# Mutating an antibody Fv against a Neptunitalea chrysea sorting domain protein

The target is the secretion system C-terminal sorting domain-containing protein from *Neptunitalea chrysea*.

Target sequence: MNISQLHTPINYSSDCALGVDVVEGNQTIAVYPNPTSNFITIDTPMDIDYIELYDLTGRKLNTFYTGFEKLPLDCAKGTYLLKMYASVLETKKVVVR

Starting heavy and light chains, each numbered sequentially: VH: DVQLQESGPGLVKPSQSLSLTCSVTGYSITRGGAWNWIRQFPGNKLEWMGYILSGGRTYYNPSLKNRVSITRDTSKNQFFLKLNSVTAEDTARYYCTRLGYVNEYWGQGTLVTVSA VL: DIVMTQSQKFMSTSVGDRVSITCKASQNIANSVAWYQQKPGQSPKLLIYSASSRYTGVPDRFTGSGSGTDFTLTINNMKSEDLADYFCQQTFDPPHTFGAGTKLELK

Predicted starting complex, target first:
């Protein structure tokens, strides 16, 4: 766990957490369709560093560095969390049906 | 177009520090992406050394045992590698890269030799 | 660390052949695999990301497949310019480790 990450006001680290954080950010990132059957689109003017997909138990299921216009969610039906790393961390709930 | 260019000394003495600069043109290092250092040893083995993200967060390869640091100067659009306490086993070609599959970029690499 | 194993260090092939290069991950990494081509004197070039997506400008004779732990890069209709080293890399968790590489040579 890198404790020095706690001193940067804009950059979050999951290193210190139980693995899943939900932060209600501003509404600059659109994620659709939600619910989805197999893929999502990330629509934002920001350039994203990468995206992590988590289940609700906090287990990481995938990491994506590109392909944000059609991001495959090969997951069982359920609710998932997307952590989107850009200049700030944003988290969105995604439902696979 | 985005370009990455490595610069720094090609010869470093054992026990000293290796310092390299990646100069980035055509894209701001704070706008997005993961900004990596990767080295290639004689015999072609590739090793990911670490990255600095657009927000400044860093991750380092544990195999480097805290010898590595990656920093940046956003006003010059540069990021840096420092590797302490080098030995001959650190002789390699060092690349800086931007990881981003639509826009992945590699520098041409710079050879660093560690020799007495 | 996630270990990426390319079991064949060396493969002999002929122009026109179908060639398959394999890579195994030490744990499930979903589709978080990239494939690189490297020719002598050049930096690695990205071919495939997310296991099966071709990078911009990569010919369609290069295809990637697999998920979980077993991944394959396939070159259909092998051409002389495809003689190179090929590396897989996992992008699931840092450190983003590489396989040891597979060198293609002409018979």

Every structure here, and every gain, loss or neutral effect, is a computational estimate rather than a measurement.

## Step 1: glutamine in place of heavy Ser54, phenylalanine in place of heavy Tyr59, valine in place of light Ala30

Applied to the starting design, our initial reference, these mutations are predicted to strongly disfavor binding. In the reference, heavy Ser54 hydrogen-bonds to target Asp49 through backbone and side chain, heavy Tyr59 grazes target Tyr50, and light Ala30 rests against target Asn62. The variant cannot be placed reliably. Larger side chains may crowd positions 54 and 30, but no mutation is isolated.

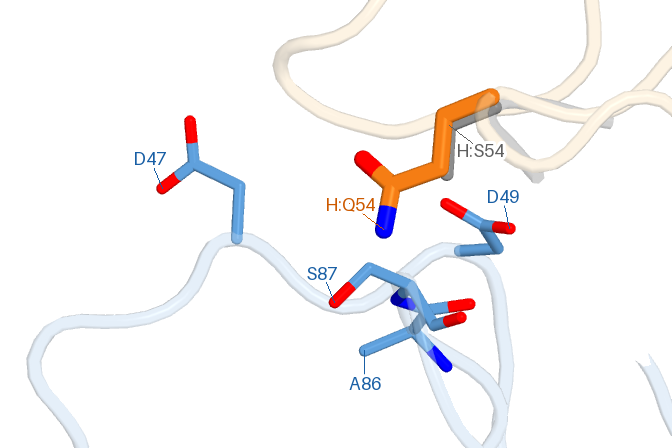
Glutamine in place of heavy Ser54, overlaid on the reference pose near target Asp47 and Asp49, with the old side chain gray, the new orange and target residues blue. These views use one predicted model apiece and draw its polar contacts as dashes; the description keeps to bonds found in a majority of the models.

## Step 2: tyrosine in place of light Ser32, histidine in place of light Phe92

This pair is predicted to render the binder far less potent than the reference. Light Ser32 hydrogen-bonds to target Asn62 and Thr63, while light Phe92 lies along target Lys60 to Asn62, its backbone bonding to Lys60 and Thr63. No dependable pose emerges, perhaps because this stretch cannot accommodate tyrosine's bulk or histidine's polarity.

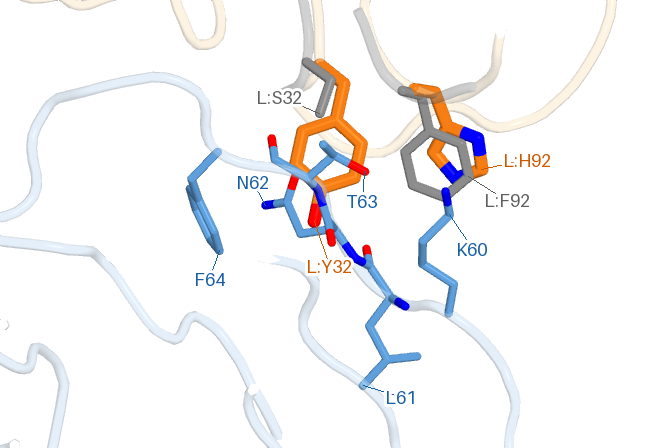
Light Tyr32 and His92, overlaid on the reference pose beside target Lys60 to Phe64.

## Step 3: threonine in place of light Asn31

The computed result for this threonine is essentially no change from the reference. In CDR-L1, asparagine only brushes target Asn62, whereas threonine hydrogen-bonds to it, and light His96 gains packing against target Tyr65. An exposed hydrogen bond may merely replace one with water. The mutation is not kept.

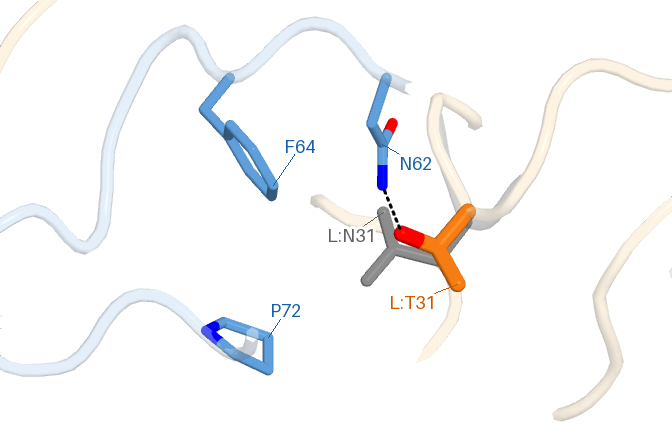
Threonine in place of light Asn31, near target Asn62, Phe64 and Pro72.

## Step 4: proline in place of heavy Tyr59, aspartate in place of light Tyr49

The predicted call is that this pair reduces binding relative to the reference. Heavy Tyr59 hardly reaches target Tyr50, but light Tyr49, a framework residue, leans on target Thr66. The variant's pose is uncertain. Proline may distort the backbone, or aspartate may sacrifice useful aromatic packing.

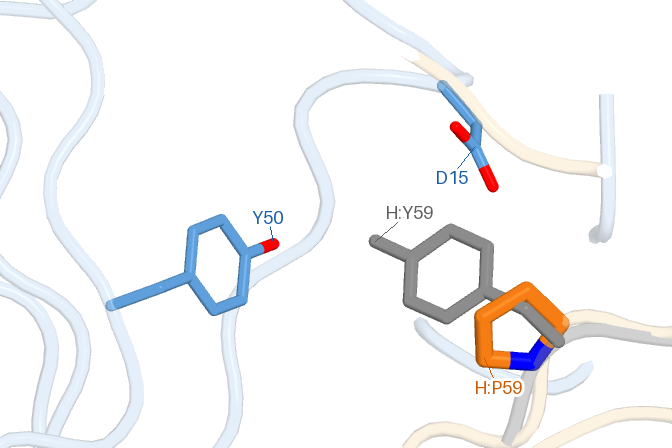
Proline in place of heavy Tyr59, overlaid on the reference pose near target Asp15 and Tyr50.

## Step 5: asparagine in place of heavy Gly32, histidine in place of heavy Gly33

Given these CDR-H1 mutations, the variant is expected to roughly equal the reference. The glycines sit by target Asp49, which accepts a backbone hydrogen bond from heavy Gly33. In a shifted pose, their replacements engage target Tyr65, Thr66 and Phe68, while heavy Arg31 loses its salt bridge to target Asp47. Gains and losses seem to cancel, and the reference stays.

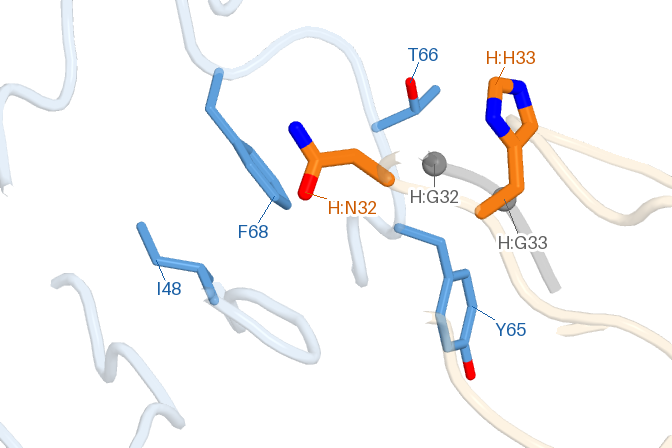
Heavy Asn32 and His33 near target Tyr65, Thr66 and Phe68, with the old binder overlaid on the new pose.

## Step 6: threonine in place of heavy Tyr27, lysine in place of heavy Gly55, arginine in place of light Asn31

In the model, this variant seems to bind about as strongly as the reference. Heavy position 27 loses its hydrogen bond to target Asp47, heavy Lys55 only skims target Asp47 and Asp49, and light Arg31 forms a salt bridge with target Asp74. The pose shifts and light Phe92 loses some packing, possibly offsetting that bridge. Nothing carries forward.

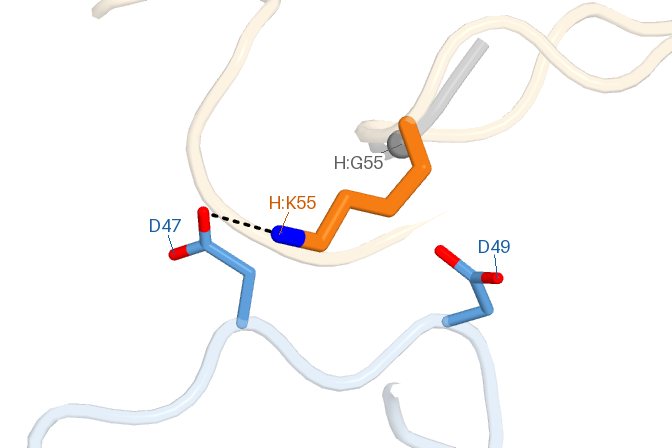
Lysine in place of heavy Gly55 near target Asp47 and Asp49, with the old binder overlaid on the new pose.

## Step 7: leucine in place of light Ala30

Applied to the reference, this leucine is predicted to disfavor binding sharply. Alanine's methyl group sits against target Asn62, and with leucine no credible pose is found. Since the mutation stands alone, it suggests there is little room here.

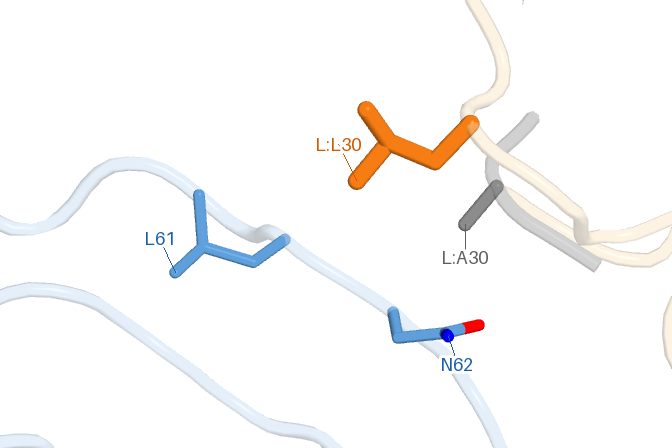
Leucine in place of light Ala30, beside target Leu61 and Asn62.

## Step 8: threonine in place of heavy Arg57, serine in place of light Asn31

These mutations are expected to leave the binder about as potent as the reference. Heavy Thr57 gives up arginine's contact with target Gln5, while light Ser31 gains a hydrogen bond to target Asn62. The pose shifts, adding heavy-chain contacts with target Tyr65 and Thr66 that may compensate for the loss. Neither mutation is kept.

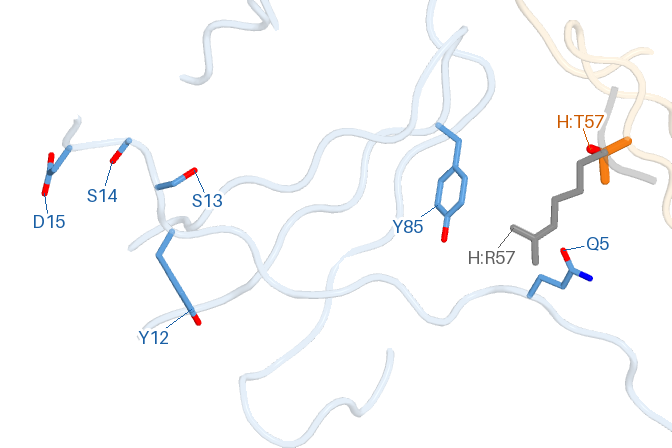
Threonine in place of heavy Arg57, with target Gln5, Tyr12 to Asp15, and Tyr85.

## Step 9: serine in place of each of heavy Leu99, heavy Gly100 and light Asp93

The computed result for these serines is a large regression from the reference. Heavy Leu99 presses against target Tyr65, heavy Gly100 grazes it, and light Asp93 pairs with the charge of target Lys60. The variant has no trustworthy pose. Lost hydrophobic packing, loop flexibility or charge could each contribute.

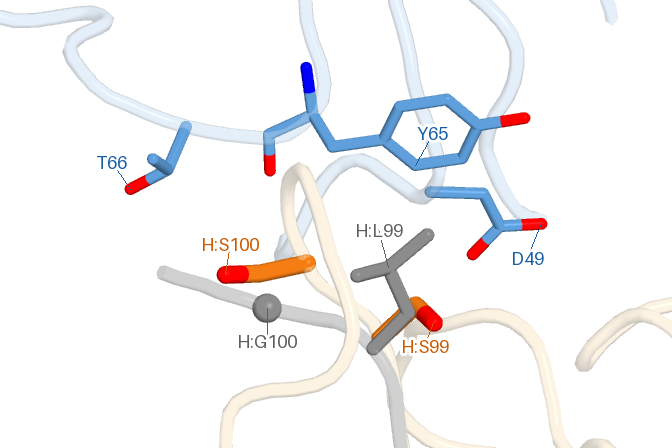
Heavy Ser99 and Ser100, overlaid on the reference pose near target Asp49, Tyr65 and Thr66.

## Step 10: leucine in place of heavy Tyr51, phenylalanine in place of heavy Tyr101

The predicted call is that this pair does little to binding, so the reference stands. Heavy position 51 loses only marginal contacts with target Tyr50 and Tyr65. Heavy position 101 trades packing against target Tyr65 and Thr66 for a backbone hydrogen bond to Thr66 and contact with Phe68, apparently an even exchange.

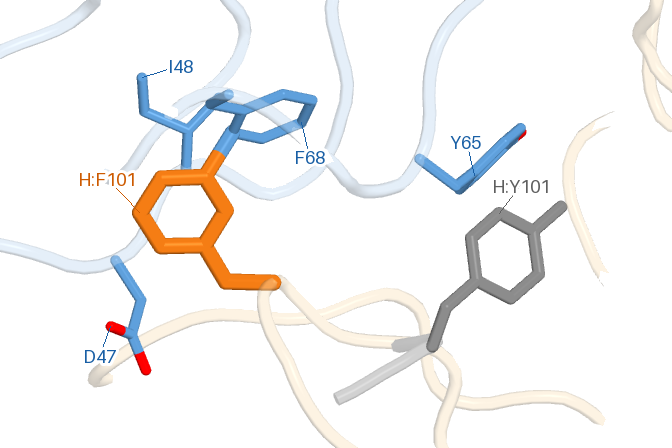
Phenylalanine in place of heavy Tyr101 near target Tyr65 and Phe68, with the old binder overlaid on the new pose.

## Step 11: serine in place of heavy Ala34

Given this serine, the variant is expected to far surpass the reference in binding, and it becomes the new reference. Neither residue at this CDR-H1 position touches the target consistently, although heavy Val102 now meets target Thr66. The contacts do not explain so large a gain; the hydroxyl may help organize neighboring loops.

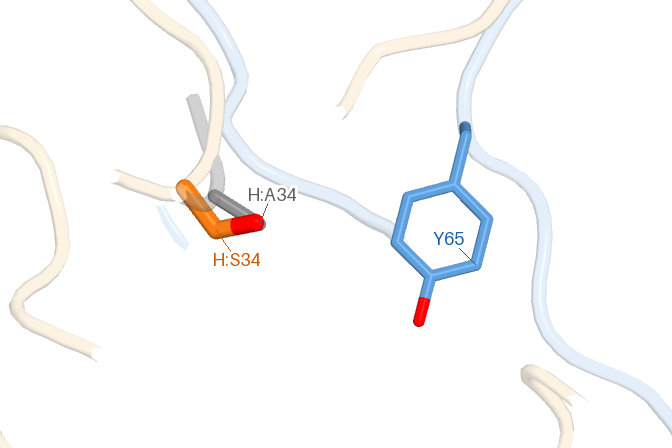
Serine in place of heavy Ala34, with target Tyr65.

## Step 12: methionine in place of heavy Leu53, threonine in place of heavy Val102, leucine in place of light Ala30

As modelled, this variant seems to bind far less strongly than the reference. Heavy Leu53 nestles against target Asp49, Tyr50 and Tyr85, heavy Val102 against target Thr66, and light Ala30 skims target Leu61 and Asn62. The variant cannot be positioned with confidence. Step 7 makes light Leu30 a suspect, without clearing the other mutations.

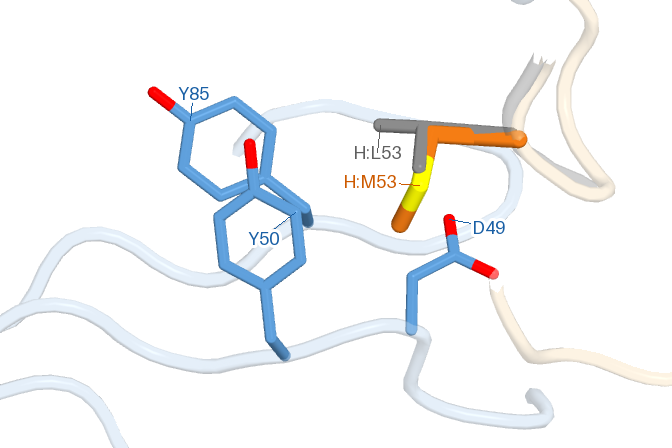
Methionine in place of heavy Leu53, overlaid on the reference pose near target Asp49, Tyr50 and Tyr85.

## Step 13: serine in place of heavy Tyr101

Applied to the reference, this CDR-H3 serine is predicted to disfavor binding. Tyrosine lies against target Tyr65; serine instead makes backbone hydrogen bonds to target Thr66 and Gly67 and touches Phe68. As the pose shifts, heavy Tyr51 moves from target Tyr50 to Tyr65, and heavy Leu53 leaves target Tyr85. In this background, the new contacts apparently do not repay those lost.

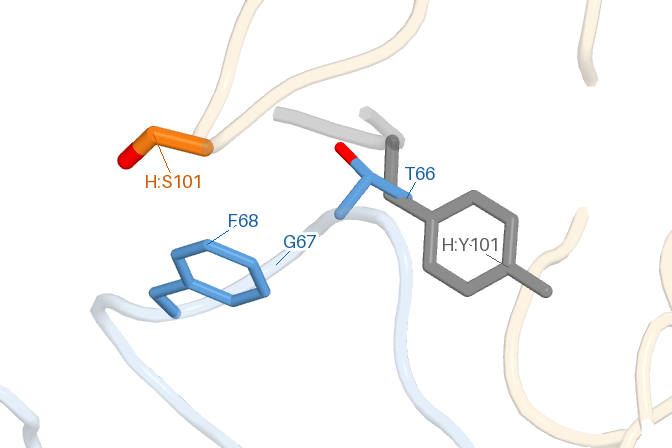
Serine in place of heavy Tyr101 near target Thr66 to Phe68, with the old binder overlaid on the new pose.

## Step 14: phenylalanine in place of heavy Tyr51, leucine in place of light Phe92

This pair is predicted to render the binder much less potent than the reference. Without its hydroxyl, heavy position 51 cannot hydrogen-bond to target Tyr50, and its ring meets target Tyr65 in a different pose. Light Leu92 retains most of phenylalanine's contacts but loses the backbone bond to target Lys60. Either loss could matter.

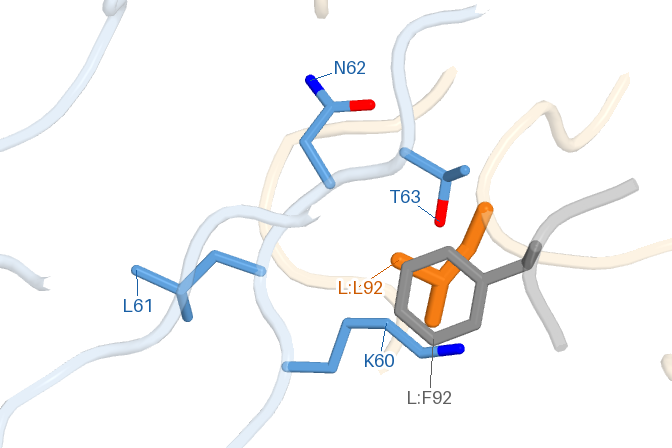
Leucine in place of light Phe92, beside target Lys60 to Thr63.

## Step 15: threonine in place of light Asn31, leucine in place of light Thr91

The computed result is an improvement on the reference, and both mutations carry forward. Light Leu91 keeps threonine's backbone hydrogen bond and packing with target Tyr65, light Thr31 makes no lasting contact, and light Ser32 regains its bond to the target Thr63 backbone. Light Thr31 was neutral in step 3, so a better hydrophobic fit from leucine is plausible, though not tested alone.

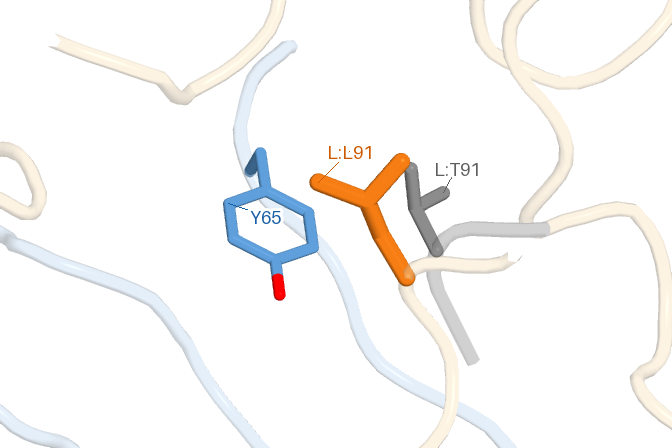
Leucine in place of light Thr91, with target Tyr65.

## Step 16: serine in place of both heavy Tyr101 and heavy Val102, leucine in place of light Val33

The predicted call is that this trio enhances binding, and the variant becomes the reference. The pose shifts much as in step 13, bringing heavy Ser34 and Tyr51 onto target Tyr65. Heavy Ser101 gives up tyrosine's contact there and bonds through its backbone to target Thr66, Gly67 and now Phe68. Heavy Ser102 only brushes target Thr66, and light position 33 remains out of steady contact. Since heavy Ser101 alone was unfavorable, its effect seems to depend on the accompanying mutations or those of step 15.

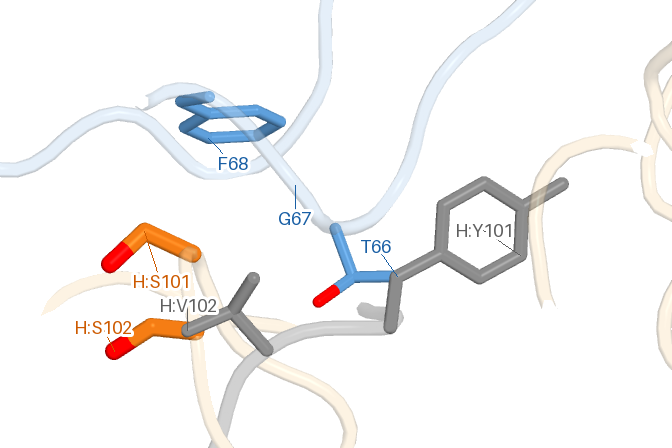
Heavy Ser101 and Ser102 near target Thr66 to Phe68, with the old binder overlaid on the new pose.

## Step 17: aspartate in place of light Thr31

Given this aspartate, the variant is expected to fall short of the reference in binding. Light Thr31 now hydrogen-bonds to target Asn62, and so does aspartate, leaving the drop unexplained by contacts. Repulsion from target Asp74, which arginine reached in step 6, is one possibility.

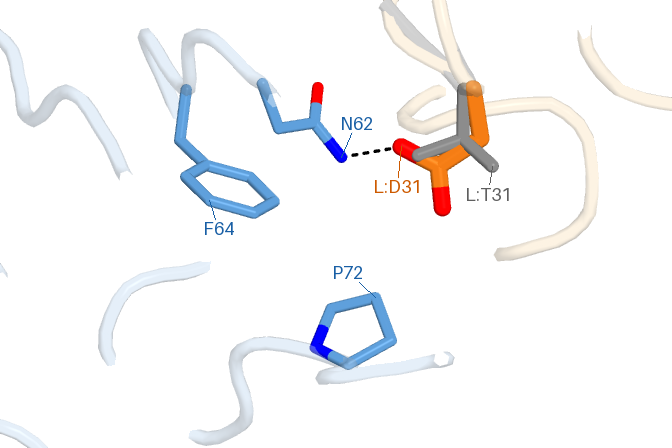
Aspartate in place of light Thr31 near target Asn62, Phe64 and Pro72, with the old binder overlaid on the new pose.

## The resulting design

The best design comes from step 16 and is predicted to bind far better than the start, with a confidently modelled interface. It carries heavy Ser34, Ser101 and Ser102, and light Thr31, Leu33 and Leu91.

Final sequences: VH: DVQLQESGPGLVKPSQSLSLTCSVTGYSITRGGSWNWIRQFPGNKLEWMGYILSGGRTYYNPSLKNRVSITRDTSKNQFFLKLNSVTAEDTARYYCTRLGSSNEYWGQGTLVTVSA VL: DIVMTQSQKFMSTSVGDRVSITCKASQNIATSLAWYQQKPGQSPKLLIYSASSRYTGVPDRFTGSGSGTDFTLTINNMKSEDLADYFCQQLFDPPHTFGAGTKLELK

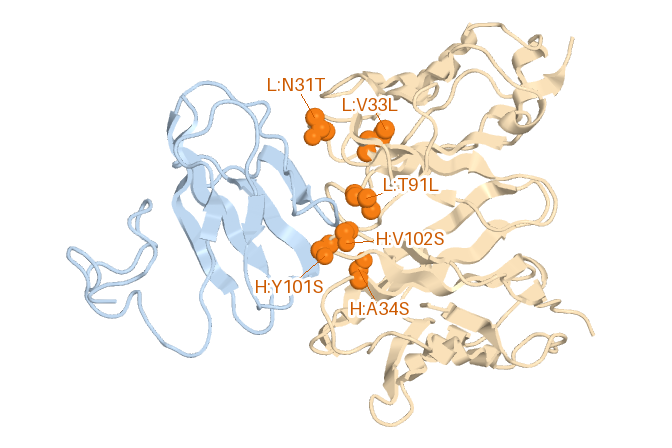
The final complex, with the target pale blue, the binder pale orange and side chains that differ from the start as orange spheres.

## What the predictions favor

The predictions favor surrounding target Tyr65 with aromatic and hydrophobic side chains: heavy Tyr51 and Leu99, and light Leu91 and His96. Beside them, a small polar serine at heavy 34 gives the only gain traceable to a single mutation.

Backbone hydrogen bonds hold the flanks. Heavy Gly33 and Ser54 meet target Asp49, heavy Gly100 and Ser101 follow target Thr66 to Phe68, and aromatic light Phe92 spans target Lys60 to Thr63, with small light Ser32 alongside. Complementary charges pair heavy Arg31 with target Asp47 and light Asp93 with target Lys60.

The predictions argue against bulk at light 30, negative charge at the otherwise tolerant light 31, and serine at heavy 101 without its accompanying mutations. Replacing heavy Leu53, Ser54 or Leu99, or light Ser32, Tyr49, Phe92 or Asp93, also looks risky, although each was changed only in combination.